# Mutating a minibinder against a Bacteroidales lipocalin-like protein

The target is a lipocalin-like domain-containing protein from Bacteroidales, possibly one domain of a longer chain. The binding site combines several strands with nearby loops and offers tyrosines, polar groups and some aliphatic surface.

Target sequence: MNFKGSHVLLLFFLSNLLFLSCSDDKDILKLDAESLKQTSWSGQHIESYNGGENVLYSEVGIIFYTTETGRYDLKYETDVDPSITEFEYFVDGKLLFIKNNISLGGYWLLIEKSKDKMVLEQSSGGEYSYKATLILERRH

Starting binder, 82 residues: MLRPLSPVRNVRIKKNVPKRQIAEVLKPKILSFLDGDVEVEVEEDDDSVTITLETDDVEYQIVVSDESDDTLLVEVYKRDLQ

Structure prediction before any mutation:
């Protein structure tokens, strides 16, 4: 297996979309960068390794500064202070892609959205399973 | 002009699975945002596992090491190669 995997990983994420739905309201689940810019969010970042044998919780804050940039902070239970990362991003329908970082980087699938709440999920293929969830509430 | 490896992640997790297994979980996540051919190298020592992922443009290094009797330290480093 070669390591040119970006299209394979994207197809893997998209196939998971088909398994998640029991409703017809997917058409209102969309991300819009103009709506995201200058918004601030806080919540939980939940990572599940190896089919759930390790679950790691962190507190997360995300500020979308512009339609292409933002900043997040993460604080795990054992941390004294949060780590802070600036990021670049884009959105495409239900997908949020965060560039250039390891903690929140990659493709996120929007699975729930309201005025003040977003839930996004990420998984990646390979020999071992990985899943992450962002549960975010709007800060005012 | 070579740039040094910069830390981009530092987290602590429970020591309840092998170090290599944790490092292998992070590999496909990094692969999801790398372009082109990626060279992968794995080095295992008694106390740590290192996975290096390298393209023409960038190097990522995953290091999972023993920090204490019940804690693994998971670090990721990055450097631009251009």

Both the structures and the verdicts on whether a mutation helps, hurts or preserves binding come from computation, not measurement. Each variant is built on and compared with the template, the best design up to that point. Mutated residues belong to the binder, and the residues they contact belong to the target.

## K29E

Lys29, in the binder's first helix, packs on Ile102 and Tyr130 and hydrogen-bonds to Gln122 and the backbone of Ser103 and Gly105. K29E is a large predicted loss for binding. The variant has no reliable docked arrangement, perhaps because a carboxylate cannot donate hydrogen bonds as lysine does.

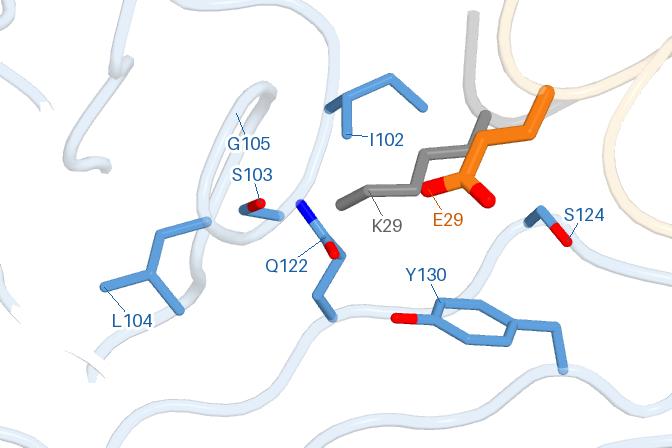
K29E near target Ile102, Ser103, Gln122 and Tyr130, with the old side chain gray, the new one orange and target residues blue. The close-ups each come from a single predicted structure, whose polar contacts are dashed; the text follows the consensus of the predictions, so the two can differ.

## K29D

Aspartate replaces the same lysine, with its links to Ser103, Gly105 and Gln122. K29D likely makes the binder much looser than the template. Again no dependable complex emerges, and this shorter acid presumably lacks both the reach and the donor group.

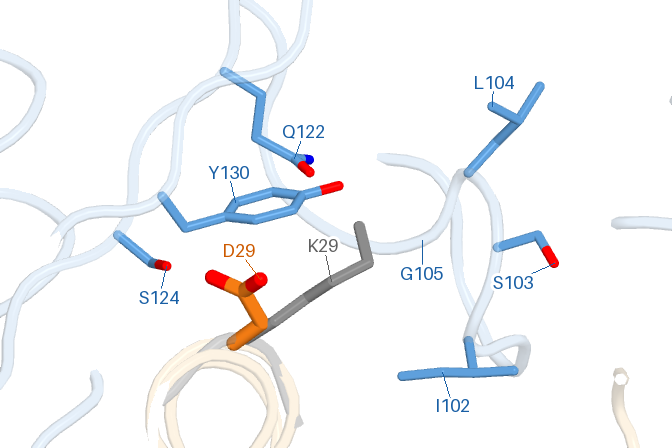
K29D, overlaid on the template's pose, near target Ser103, Gly105 and Gln122.

## N16Q/E24M/V40R/Y60Q

Binder Asn16 hydrogen-bonds to Asn54, and Glu24 packs on Tyr128 near the like-charged Glu127. Binder Tyr60 grazes Asn100 and Asn101, while Val40 has no stable partner. The predicted result is a steep drop in affinity. The variant's placement is too uncertain to read contacts from, and no single mutation can be blamed.

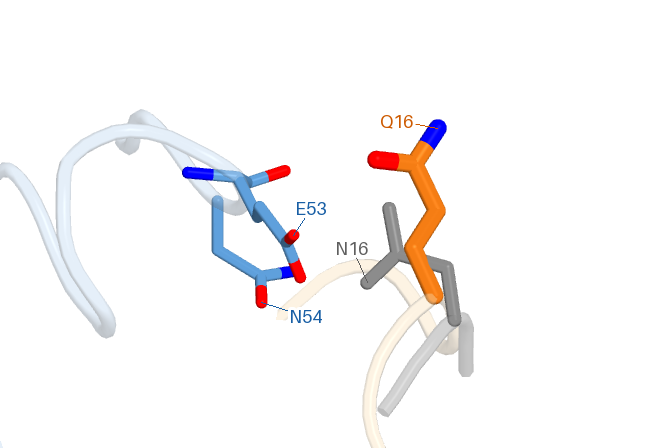
N16Q, overlaid on the template's pose, beside target Glu53 and Asn54.

## T71I

Thr71, in the binder's fifth strand, makes no lasting target contact. Against the template, T71I wins on predicted affinity and is carried forward. Ile71 just brushes target Thr78, while binder Ile13 loses its packing on Leu56. Extra nonpolar surface may help, but so light a contact hardly explains the gain.

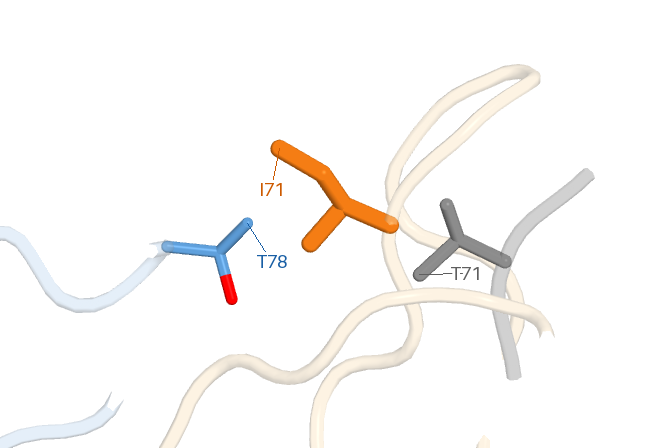
T71I beside target Thr78.

## I13V

Ile13, in the binder's first strand, packs on Tyr76 and makes a backbone hydrogen bond to Thr78. With I13V, modelled binding strength grows, giving a new template. Val13 keeps both contacts and adds Leu56; elsewhere, binder Arg20 gains packing on Tyr128 and Ile30 on Ile102. Losing one carbon may let the strand sit more snugly.

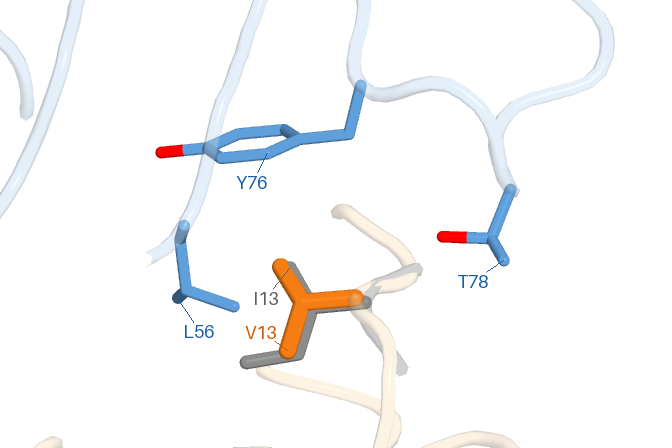
I13V among target Leu56, Tyr76 and Thr78.

## V11I

Val11, on the same strand, packs on target Tyr76. V11I comes out as a major predicted loss for binding. Ile11 still touches Tyr76, but binder Arg9 trades packing on Ile102 for a hydrogen bond to Ser83, and Arg20 leaves Tyr128. The local contact does not explain the loss, which may instead involve these shifts.

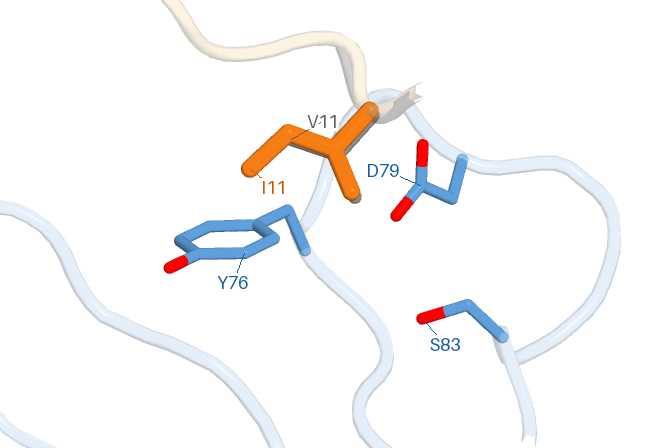
V11I near target Tyr76, Asp79 and Ser83.

## Q21S

In the template, Gln21 of the first helix packs on Tyr128. Q21S is expected to make a tighter binder and becomes the template. Ser21 hydrogen-bonds to Asn50, suggesting that a short polar side chain fits well against this target loop.

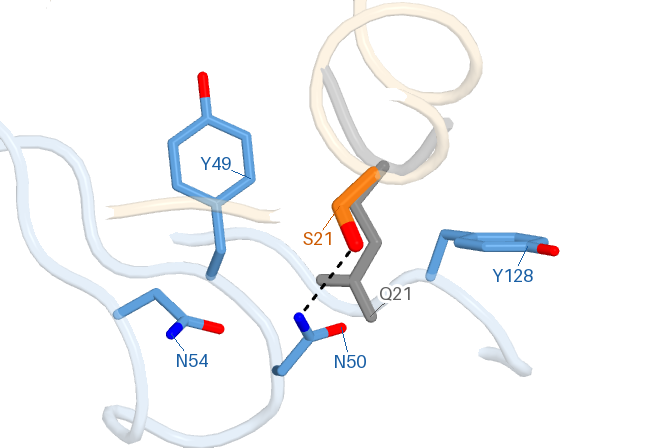
Q21S near target Tyr49, Asn50 and Tyr128.

## R12Q

Arg12, in the first strand, packs on Thr78 and makes backbone hydrogen bonds to Thr78 and Asp79. R12Q probably makes no real difference to predicted affinity, so the template keeps arginine. Gln12 preserves all these contacts, implying that the positive charge is dispensable.

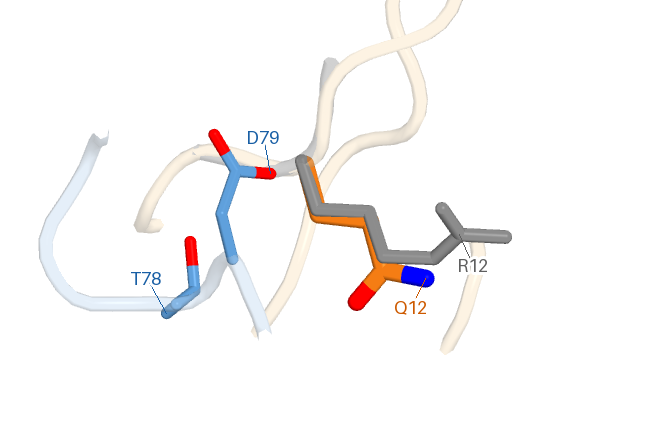
R12Q beside target Thr78 and Asp79.

## S21E

Binder Ser21 holds a hydrogen bond to Asn50. Against the template, S21E loses on computed affinity. Glu21 packs on Tyr128 instead, while binder Val17 comes away from Asn54 and Arg20 from Tyr128. The longer side chain may push its neighbors off the surface.

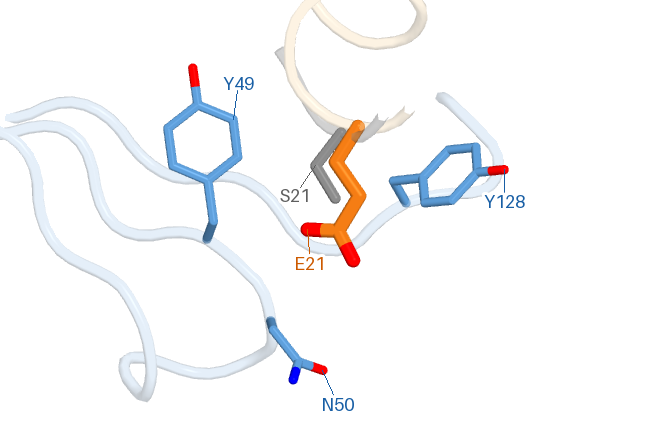
S21E near target Tyr49, Asn50 and Tyr128.

## S21K

Lysine now replaces the serine bonded to Asn50. For this variant, predicted binding strength shrinks sharply. Lys21 keeps the hydrogen bond and packs on Asn50 and Tyr128, although binder Arg20 again loses Tyr128. Since glutamine, glutamate and lysine all trail serine, size seems to matter more than charge.

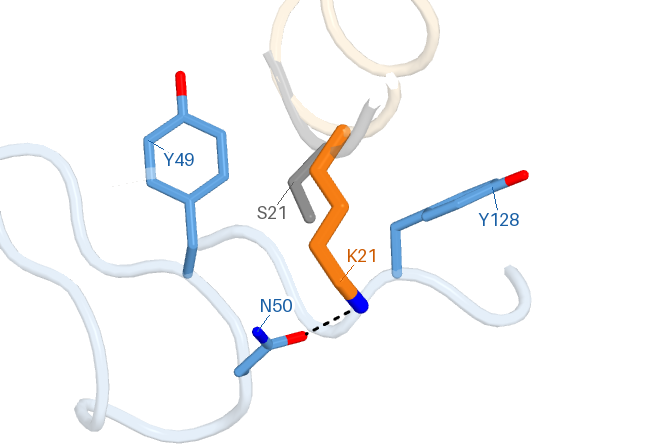
S21K near target Tyr49, Asn50 and Tyr128.

## R12I

Isoleucine replaces Arg12, which lies on Thr78 with backbone bonds to Thr78 and Asp79. R12I is a severe loss for modelled binding. Ile12 retains only the packing; binder Val13 also loses its backbone bond to Thr78, and Lys14 its contact with Glu77. Branching close to the main chain may disturb how this strand pairs with the target loop.

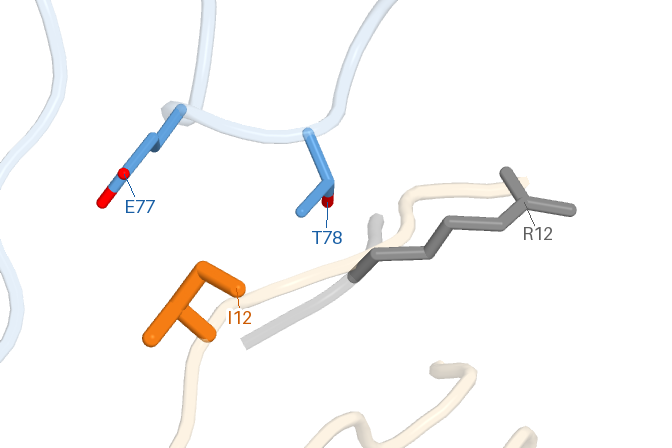
R12I near target Glu77 and Thr78, with the old binder overlaid on the new pose.

## R9L/V11I/P28E/K78R

In the binder, Arg9 hydrogen-bonds to Ser103 and Val11 packs on Tyr76, while Pro28 and Lys78 have no persistent partners. Together the mutations are predicted to tighten binding, and all four enter the template.

Leu9 lightly touches Ile102 and Ser103, Ile11 stays on Tyr76, and Glu28 and Arg78 remain unengaged. Binder Lys29 gains packing on Tyr130 but loses its Gly105 bond; Lys14 stops packing on Glu77, and Arg20 on Tyr128. No mutation can be credited individually. V11I fared badly alone in an earlier template, so its effect may depend on its surroundings.

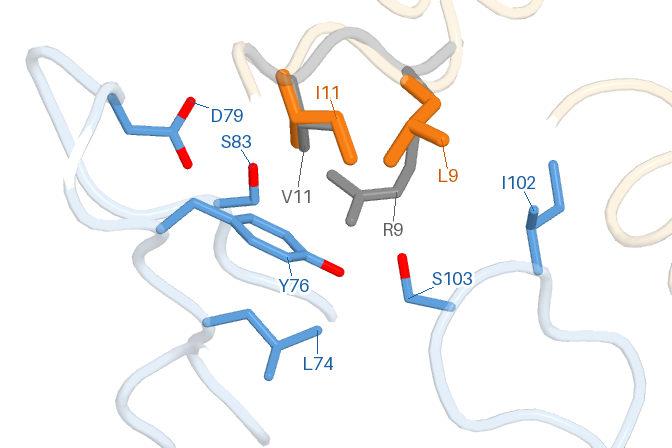
V11I and R9L near target Tyr76, Ser83, Ile102 and Ser103.

## K14P

Lys14, in the first strand, now forms a salt bridge with Glu77. The prediction for K14P is no real change in affinity, and it is not kept. Pro14 packs on Leu56 and Thr78, which may offset the missing charge pair.

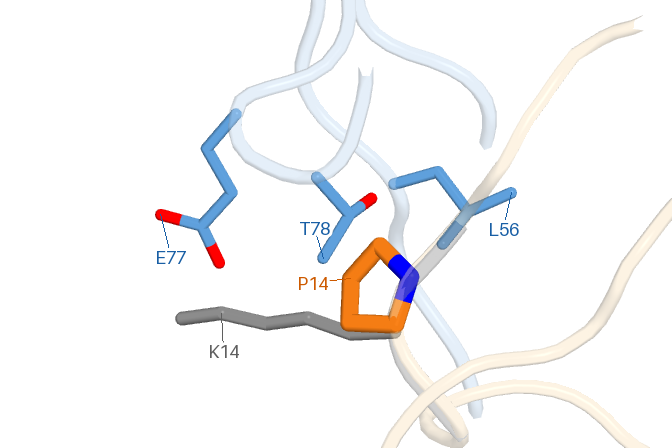
K14P near target Leu56, Glu77 and Thr78.

## K14Q/N16D/V17I/I71L

Binder Lys14 pairs with Glu77, and Ile71 packs on Thr78. In the binder's loop, Asn16 makes a backbone bond to Asn54, and Val17 packs on Tyr49, Asn54 and Leu56. This variant loses heavily to the template on predicted affinity.

Gln14 only skims Thr78, while the other three keep their contacts. Binder Arg12 loses its Thr78 packing and Asp79 backbone bond, and Val13 leaves Tyr76. The first strand appears to loosen, though the responsible mutation is unknown.

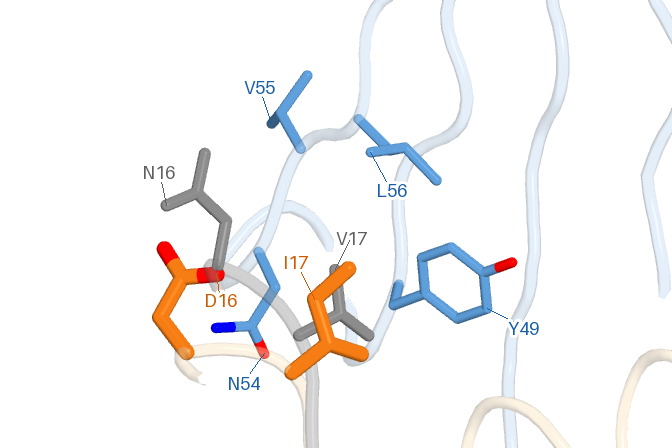
V17I and N16D near target Tyr49, Asn54 and Leu56.

## I11L

Binder Ile11 rests on Tyr76. With I11L, computed binding strength holds about steady, and the template is unchanged. Leu11 also packs on Tyr76, and binder Lys14 gains packing on Glu77. Either isomer seems able to cover the ring in this background.

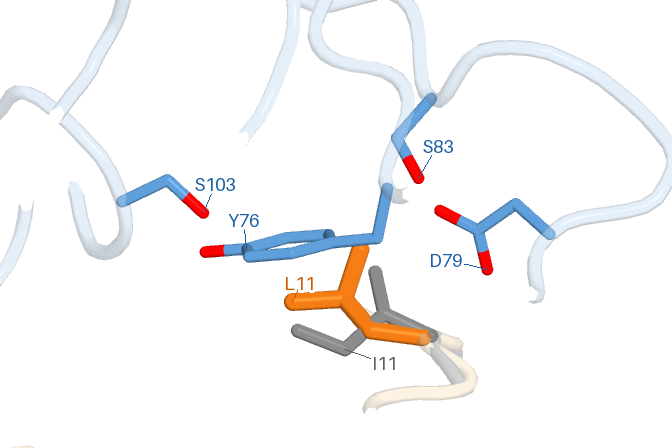
I11L near target Tyr76, Asp79 and Ser83.

## K29E in the updated template

Binder Lys29 now bonds to Gln122 and the Ser103 backbone and packs on Tyr130. K29E is once more a large predicted loss for binding. No trustworthy complex results, suggesting that the accumulated mutations cannot compensate for an acid here.

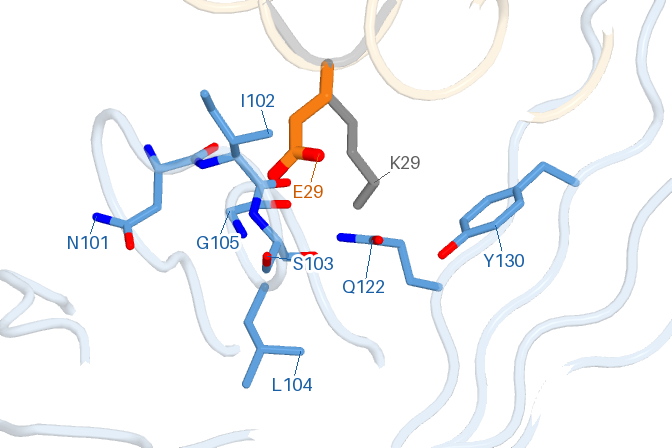
K29E, overlaid on the template's pose, near target Ser103, Gln122 and Tyr130.

## P18L

Pro18, in the binder loop before the first helix, has only glancing contact with Asn50 and Asn54. P18L is expected to make a looser binder. Leu18 finds no stable partner, and binder Ser21 loses its Asn50 bond, although Lys14 gains packing on Glu77 and Asn16 a bond to the Val55 backbone. Proline's rigidity may help position the helix.

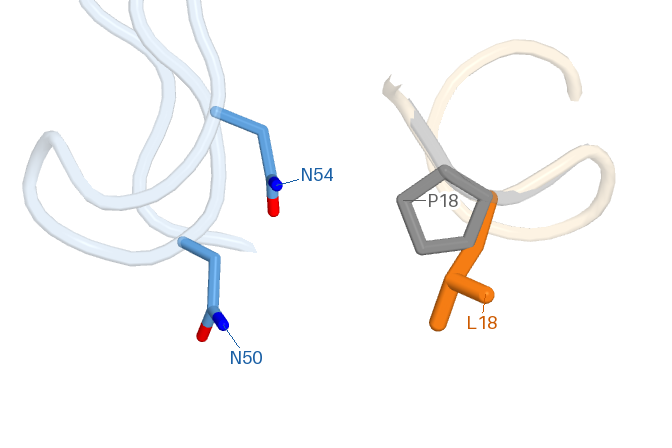
P18L near target Asn50 and Asn54.

## R12A

Alanine trims back Arg12, which contacts Thr78 and Asp79. The computed verdict on R12A is a probable loss in affinity. Ala12 keeps both backbone bonds and the Thr78 packing, so the contacts offer no clear explanation. Taken with glutamine and isoleucine, it hints that a long polar side chain suits this position.

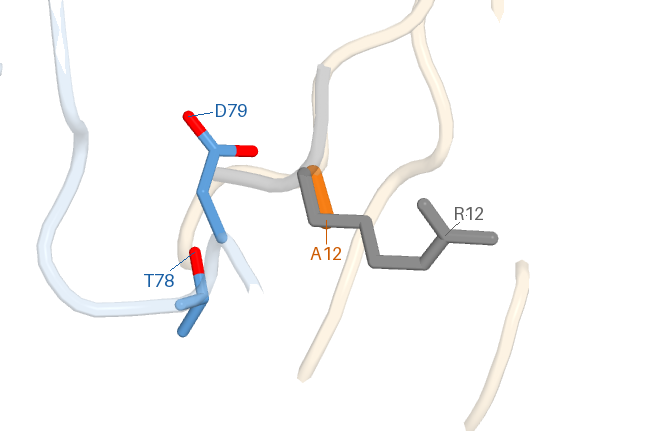
R12A beside target Thr78 and Asp79.

## L26M

Leu26, in the first helix, makes marginal contact with Ile102. L26M ties with the template on predicted affinity and is not adopted. Met26 is equally peripheral, which may explain the tolerance, while binder Lys29 adds a bond to the Ile102 backbone.

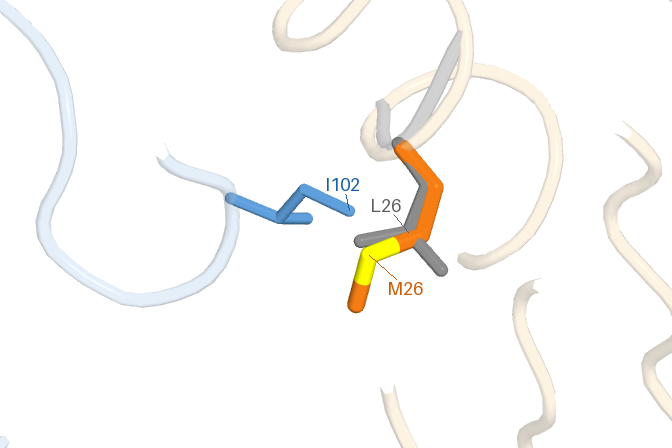
L26M beside target Ile102, with the old binder overlaid on the new pose.

## The final design

The best design carries R9L/V11I/I13V/Q21S/P28E/T71I/K78R. It is predicted to bind far better than the starting binder, with a confidently modelled interface.

Final sequence: MLRPLSPVLNIRVKKNVPKRSIAEVLKEKILSFLDGDVEVEVEEDDDSVTITLETDDVEYQIVVSDESDDILLVEVYRRDLQ

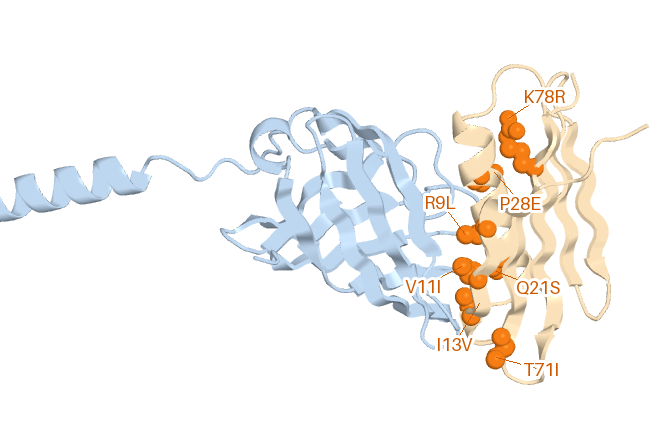
The final complex, with the target pale blue, the binder pale orange and side chains that differ from the start as orange spheres.

## What the target wants from a binder

The predictions favor a binder strand whose backbone, at positions 12 and 13, bonds to target Thr78 and Asp79. Position 12 does best with arginine or glutamine, and position 13 prefers valine to isoleucine. Position 11 covers target Tyr76 with an aliphatic side chain whose best size depends on context. Binder Ile71 is favored beside target Thr78, while the Lys14 salt bridge appears replaceable.

In the binder's loop and helix, the models favor Pro18, a small serine at 21 for target Asn50, and Lys29 donating hydrogen bonds to target Ser103 and Gln122. Nonpolar packing completes the modelled interface, though it is not tested residue by residue: binder Val17, Ile22 and Val25 meet target Tyr49, and binder Ile30, Phe33 and Val76 meet target Ile102.

The predictions argue against acids at binder position 29, long side chains at 21, isoleucine or alanine at 12, and leucine at 18.